Interviewer: The target is a transglycosylase SLT domain-containing protein from Micrococcaceae.

Target sequence: MAEQPQPAPPQATGSVEEIVREAARKFGLDENHFVSIAMCESTMNPAAINYGYSENGNPSGLFQHLSGYWPARAAKYGYPGASVFDATANANVTAGMFRDGASKLWECK

Starting minibinder: VSAPVTIRREDVDFARRTIRIGGRTYAIGQPALQELRRKPPGPLSADHADRIYERVLRYNSERR

Backbone model:
Amino acid sequence: MAEQPQPAPPQATGSVEEIVREAARKFGLDENHFVSIAMCESTMNPAAINYGYSENGNPSGLFQHLSGYWPARAAKYGYPGASVFDATANANVTAGMFRDGASKLWECK
Amino acid sequence: VSAPVTIRREDVDFARRTIRIGGRTYAIGQPALQELRRKPPGPLSADHADRIYERVLRYNSERR
């Protein structure tokens, strides 16, 4: 039987946190910090949607992009047509935006 | 001058991460949500309600 001290959350595939860390490494961000922001924004859930009223779409996905703005950002950062719920696209687009100085758009520090 | 915003702690839905203001339910960011978690039941002070409302509007209209 697998022994599991499991201080880490049960990431059934183990892939969401690793996706976030790889995106952080790719863009020269601190991995732990970038993971902490994803945890703060969505609790590391790539399917997260906030159903509150918004005229620019709903905060969606791993880093809670407003879904109305997402298509243009995805295209700009190399993921044209990708779903905001695609963990790889969401993390890499966000990491690219952070490198370009847009981290102030996120209230999570 | 506009009427001050009234927000009660009970207007926050922590599970859904939403807040009801003026009959409309808005998304609210996690930092503001955690701040409100520490408040007692009932109305926020007028100054605190104004700051929360401004953050909520920014959260829903900023290019995030």

Designer: Every structure and binding effect discussed here is a computed prediction, not a measurement.

Interviewer: Where does the binder variant with p.Arg24Ala, p.Tyr26Gln and p.Glu62Tyr stand relative to the starting sequence?

Designer: Behind it in predicted binding. Originally, Arg24 and Tyr26 in the binder's second strand lie against target Tyr53, while loop residue Glu62 grazes target Tyr69 and Leu105. Less cover for the Tyr53 ring may matter, but the variant cannot be placed reliably.

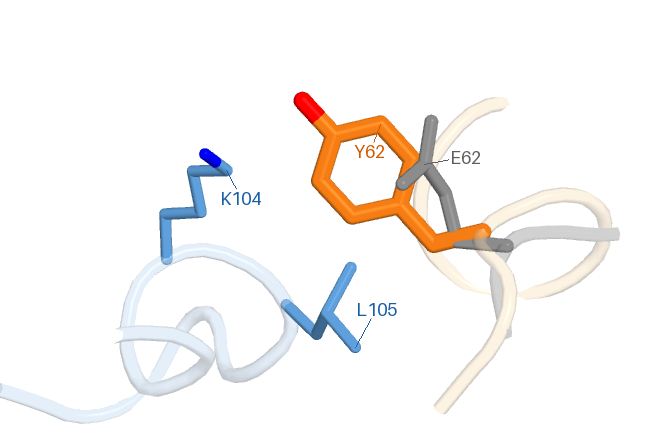
The p.Glu62Tyr site near target Lys104 and Leu105, with the old side chain gray, the new one orange and target residues blue. Here and below, any dashes link polar atoms that lie close in one sampled model; the text follows the consensus of the predictions, so the two can differ.

Interviewer: Do p.Ala27Arg and p.Ala32Gly improve binding?

Designer: No, predicted binding declines sharply, with no dependable pose. Binder Ala27, on the second strand, fits against target Asn50 and Pro59, where arginine may be too large. Ala32 only brushes target Glu107, but glycine could loosen the binder's first helix.

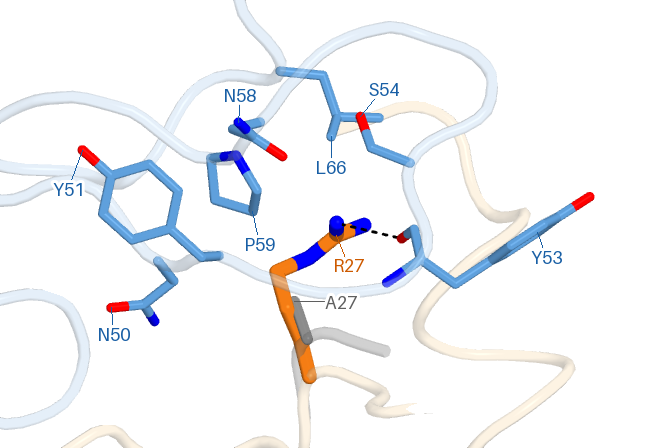
The p.Ala27Arg site with target Asn50, Tyr53 and Pro59.

Interviewer: How would you categorise p.Arg24Gln with p.Ser61Thr?

Designer: Strongly affinity-enhancing in the prediction, so this becomes the parent sequence. Gln24 still rests on target Tyr53. In the binder's second helix, Ser61 hardly reaches target Asn56 and Tyr69, whereas Thr61 hydrogen-bonds to Tyr69 through its backbone. Binder Asn60 gains a backbone bond to target Asn56, although binder Arg64 loses its bond to target Arg73. The helix end seems better seated, but neither mutation can take sole credit.

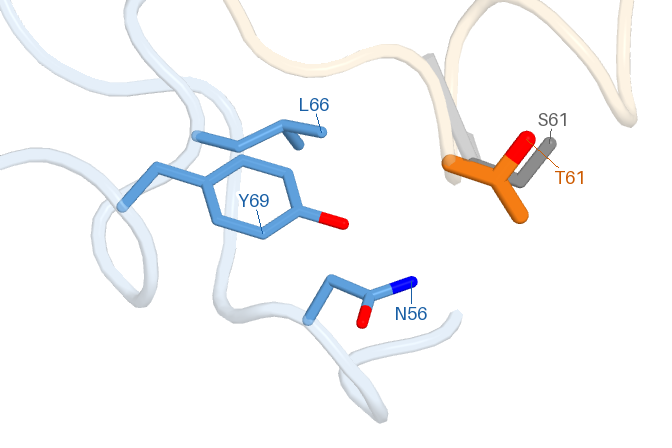
The p.Ser61Thr site with target Asn56, Leu66 and Tyr69.

Interviewer: Does the variant with p.Tyr26Leu, p.Glu62Trp and p.Arg64Ser outperform the parent sequence?

Designer: No, it is predicted to underperform badly, and its placement is uncertain. In the parent, binder Tyr26 meets target Tyr53, and binder Glu62 meets target Leu105. The binder's terminal Arg64 hydrogen-bonds to the backbone of target Gln64 and Leu66 and lies along target Leu105 and Trp106. Serine probably cannot match that reach.

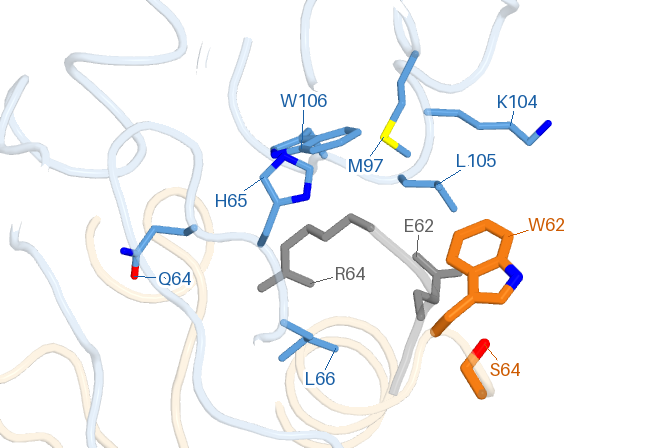
The p.Arg64Ser and p.Glu62Trp sites, overlaid on the parent's pose, with target Gln64, Leu105 and Trp106.

Interviewer: What is the binding consequence of p.Thr25Leu with p.Arg64Trp?

Designer: Greatly reduced predicted binding, without a trustworthy pose. Binder Thr25 pairs backbone to backbone with target Tyr53, and leucine is less inclined to form a strand. Tryptophan offers bulk at binder position 64, but lacks arginine's flexible chain and charged tip. Either could contribute.

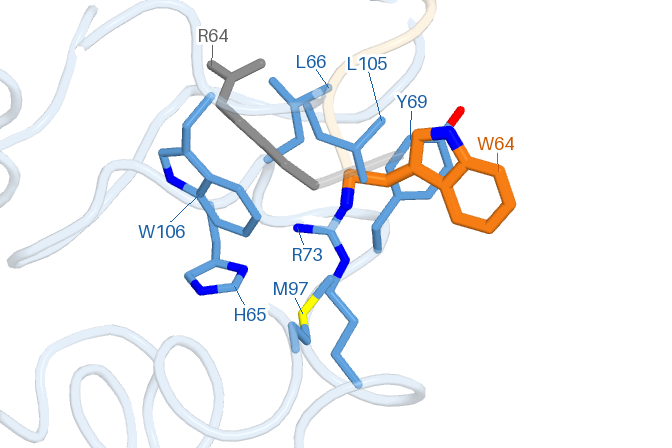
The p.Arg64Trp site with target Leu66, Leu105 and Trp106.

Interviewer: Your verdict on p.Thr18Ala, p.Tyr26Trp and p.Arg64Tyr?

Designer: Heavily detrimental, as modelled. Thr18, in the binder's first strand, only skims target Asn50 and Gly52. The other mutations put a larger ring beside target Tyr53 and again remove the terminal arginine. I suspect those more, but there is no reliable complex to inspect.

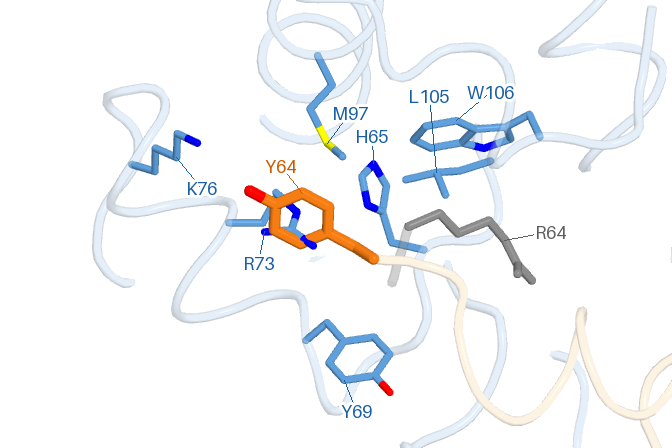
The p.Arg64Tyr site, overlaid on the parent's pose, with target Arg73, Leu105 and Trp106.

Interviewer: Where do p.Tyr26Phe and p.Asn60Leu leave the binder?

Designer: Far behind the parent sequence in predicted binding, with no settled pose. Phenylalanine keeps the ring that meets target Tyr53, and binder Asn60 bonds to target Asn56 through its backbone, which leucine could also do. The contacts do not explain this loss.

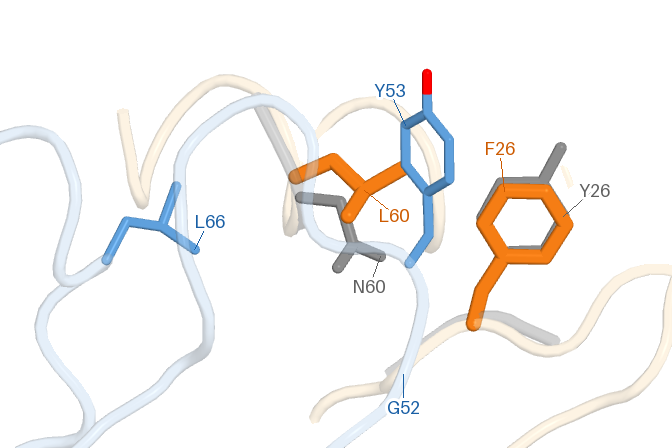
The p.Asn60Leu and p.Tyr26Phe sites, overlaid on the parent's pose, with target Gly52, Tyr53 and Leu66.

Interviewer: Is binding improved by p.Arg16Leu, p.Ala27Trp and p.Arg55Tyr?

Designer: No, it is expected to fall steeply, and no convincing pose emerges. In the parent, loop residue Arg16 makes a backbone bond to target Asn50, and Arg55 in the second helix forms a salt bridge with target Glu107. Tyrosine cannot supply that charge, and tryptophan may crowd the spot where binder Ala27 meets target Asn50 and Pro59.

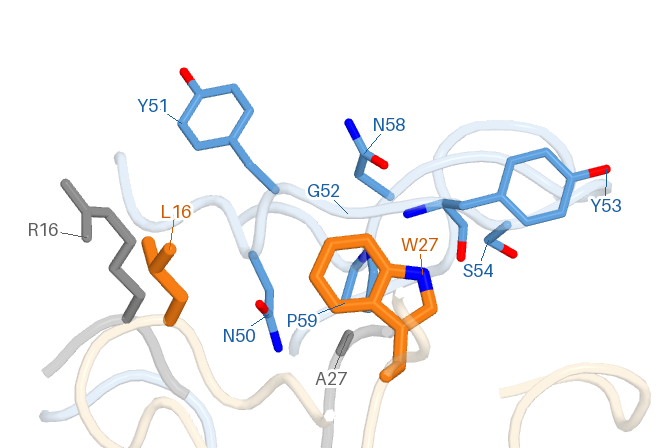
The p.Ala27Trp and p.Arg16Leu sites with target Asn50, Tyr53 and Pro59.

Interviewer: Which category fits p.Tyr26Leu with p.Tyr59Trp?

Designer: Strongly affinity-reducing, by prediction. Tyr59 in the binder's second helix leans on target Pro59, a favorable pairing of rings. Tryptophan may be too wide there, but the pose is unresolved and the change beside target Tyr53 could equally be responsible.

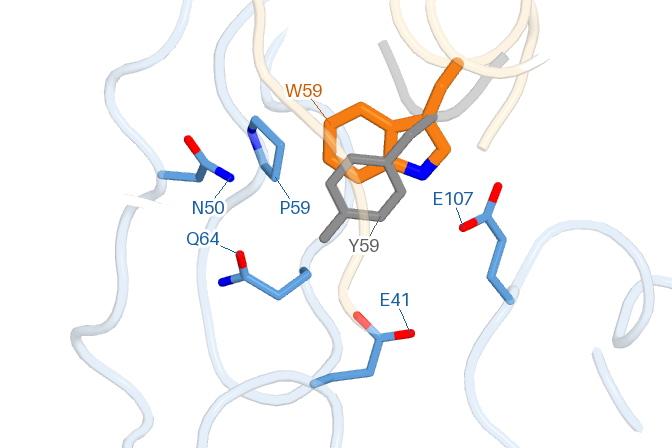
The p.Tyr59Trp site with target Glu41, Pro59 and Gln64.

Interviewer: Does p.Tyr59Leu with p.Arg63Phe beat the parent sequence?

Designer: No, its modelled binding is far weaker and its position unclear. Leucine removes the aromatic face from target Pro59. Arg63, in the binder's tail, touches target Tyr69 and makes a backbone bond to target Arg73. Phenylalanine would remove the like charge near Arg73, but any benefit is hidden in this combination.

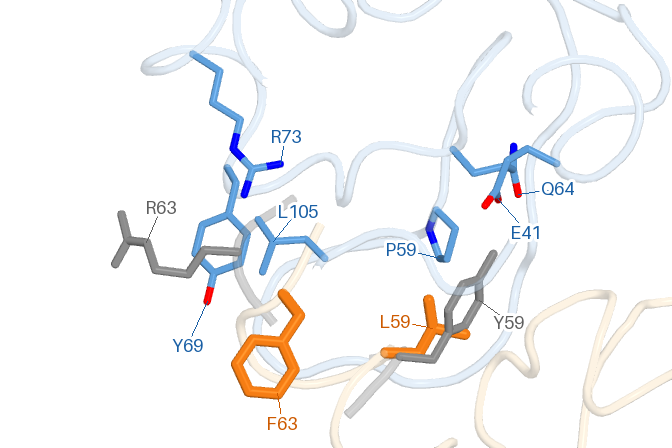
The p.Arg63Phe and p.Tyr59Leu sites with target Pro59, Tyr69 and Arg73.

Interviewer: Can you summarise the effect of p.Arg16Lys, p.Gln30Asn and p.Arg63Pro?

Designer: Enhanced predicted binding, making this the new parent sequence. Lys16 loses the backbone bond to target Asn50 and only grazes it. In the first helix, Asn30 keeps glutamine's contact with target Cys40 and adds a hydrogen bond to its backbone. Pro63 preserves the contacts with target Tyr69 and Arg73 without placing a positive charge beside Arg73. The new bond and the relieved repulsion are both plausible contributors.

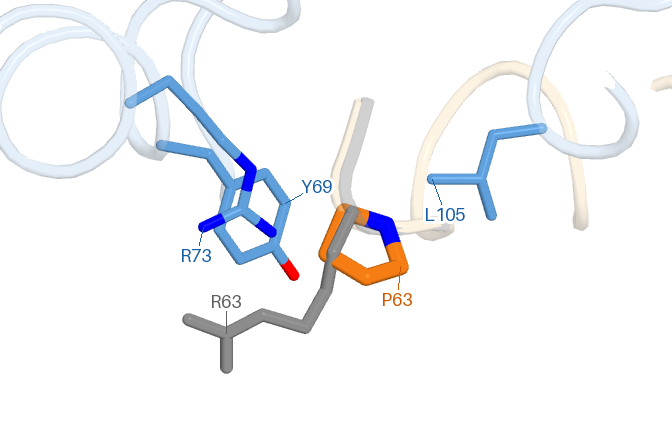
The p.Arg63Pro site with target Tyr69, Arg73 and Leu105.

Interviewer: And the verdict on p.Arg55Lys, p.Thr61Gln and p.Arg64Ile?

Designer: Severely detrimental in the prediction, with no credible placement. Lysine keeps the charge facing target Glu107 but changes its geometry. Glutamine replaces the threonine whose backbone bonds to target Tyr69. Isoleucine has no polar tip to offer the backbone of target Gln64. Their shares cannot be separated.

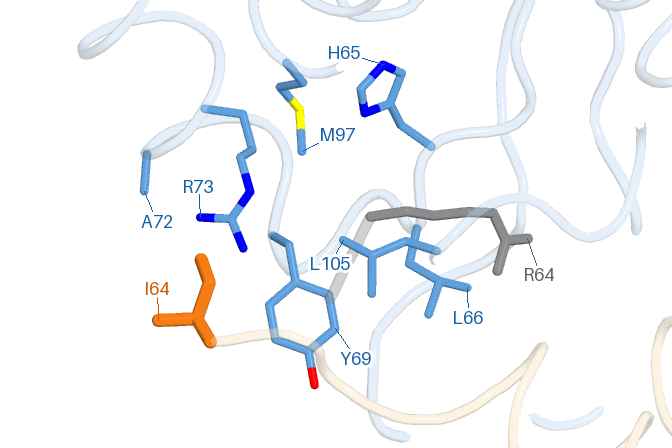
The p.Arg64Ile site, overlaid on the parent's pose, with target Leu66, Tyr69 and Leu105.

Interviewer: How does p.Arg17Phe with p.Glu62Lys compare with the parent sequence?

Designer: It is predicted to fall well behind. Binder loop residue Arg17 hydrogen-bonds to the backbone of target Cys40 and Glu41. Phenylalanine loses these bonds, keeping only the backbone link to target Asn50. Lys62 still touches target Leu105, while binder Asn60 loses its bond to target Asn56. Arginine's missing hydrogen-bond donors seem the likeliest cause.

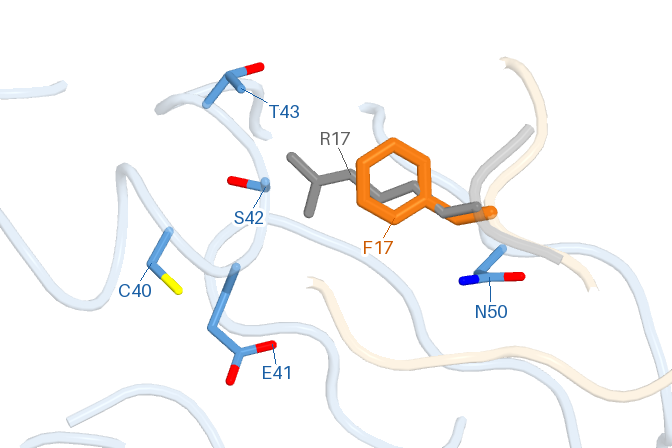
The p.Arg17Phe site with target Cys40, Glu41 and Asn50.

Interviewer: Do p.Tyr26Ile and p.Tyr59Ile give better binding?

Designer: No, computed binding drops a long way, and the pose is unreliable. In this parent, binder Tyr26 lies against target Tyr53, while binder Tyr59 both covers target Pro59 and hydrogen-bonds to target Glu41. Isoleucine offers neither a ring nor a hydroxyl, which may explain the decline.

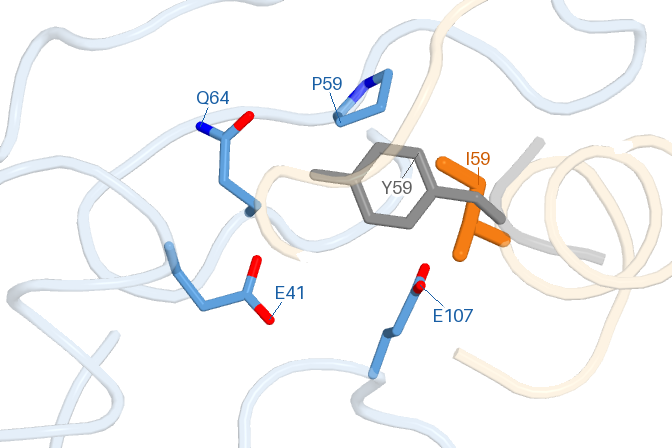
The p.Tyr59Ile site with target Glu41, Pro59 and Gln64.

Interviewer: How do you classify p.Tyr26Met with p.Glu62Tyr?

Designer: Affinity-enhancing, as predicted, and both pass into the parent sequence. Met26 only brushes target Gly52 and Tyr53, so close ring contact there appears dispensable. Tyr62 keeps the contact with target Leu105, which binder Pro63 now joins. A ring may suit that leucine better than a carboxylate does. Still, p.Glu62Tyr also appeared in the first, weaker variant, so it guarantees no gain.

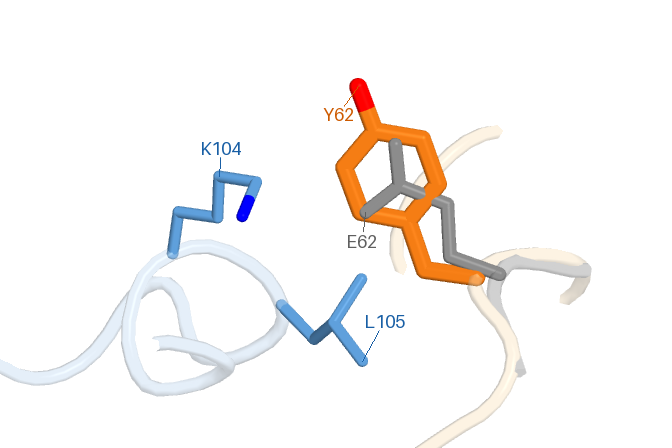
The p.Glu62Tyr site with target Lys104 and Leu105.

Interviewer: Does the variant with p.Ala32Val, p.Asn60Leu and p.Tyr62Arg outperform its parent?

Designer: No, it is predicted to do much worse. Val32, like alanine, hardly meets target Glu107. Leu60 keeps the backbone bond to target Asn56 and adds contact with target Ser54. Arg62 stays on target Leu105 and bonds to the backbone of target Lys104, while binder Arg64 gains contact with target Leu66. These added contacts leave the loss unexplained.

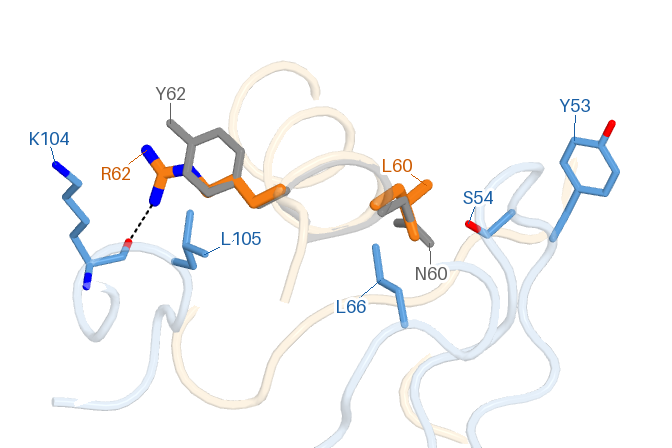
The p.Asn60Leu and p.Tyr62Arg sites with target Ser54, Lys104 and Leu105.

Interviewer: Which design is best overall?

Designer: The one carrying p.Arg16Lys, p.Arg24Gln, p.Tyr26Met, p.Gln30Asn, p.Ser61Thr, p.Glu62Tyr and p.Arg63Pro. Its predicted binding is far better than the starting design's, and its interface is modelled with confidence.

Its sequence: VSAPVTIRREDVDFAKRTIRIGGQTMAIGNPALQELRRKPPGPLSADHADRIYERVLRYNTYPR

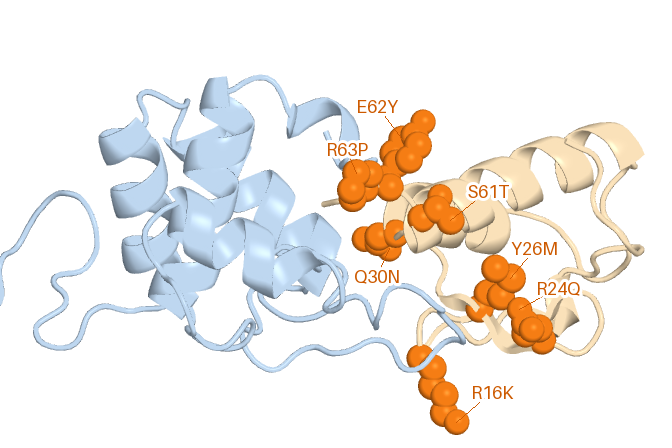
The whole final complex, with the target pale blue, the binder pale orange and side chains that differ from the start as orange spheres.

Interviewer: What does this target want from a binder?

Designer: The predictions favor hydrogen bonds to its backbone, supported by close packing. Binder Arg17 and Asn30 supply donors around target Cys40, and Pro31 rests against target Cys40, Glu107 and Cys108. On the strand, Gln24 and the Thr25 backbone hold target Tyr53, while small Ala27 and aromatic Tyr59 meet target Pro59. Binder Arg55 provides the positive partner for target Glu107.

Toward the binder's end, Asn60 and Thr61 make backbone bonds to target Asn56 and Tyr69. Uncharged Tyr62 and Pro63 cover target Leu105, and long, polar Arg64 reaches target Gln64, Leu66 and Trp106.

The predictions argue against replacing binder Arg17, Arg55, Tyr59 or Arg64, enlarging Ala27, or putting leucine at 60. At binder position 26, methionine is the only replacement tried that appears in an improved variant. Every mutation came with others, so these preferences remain inferences.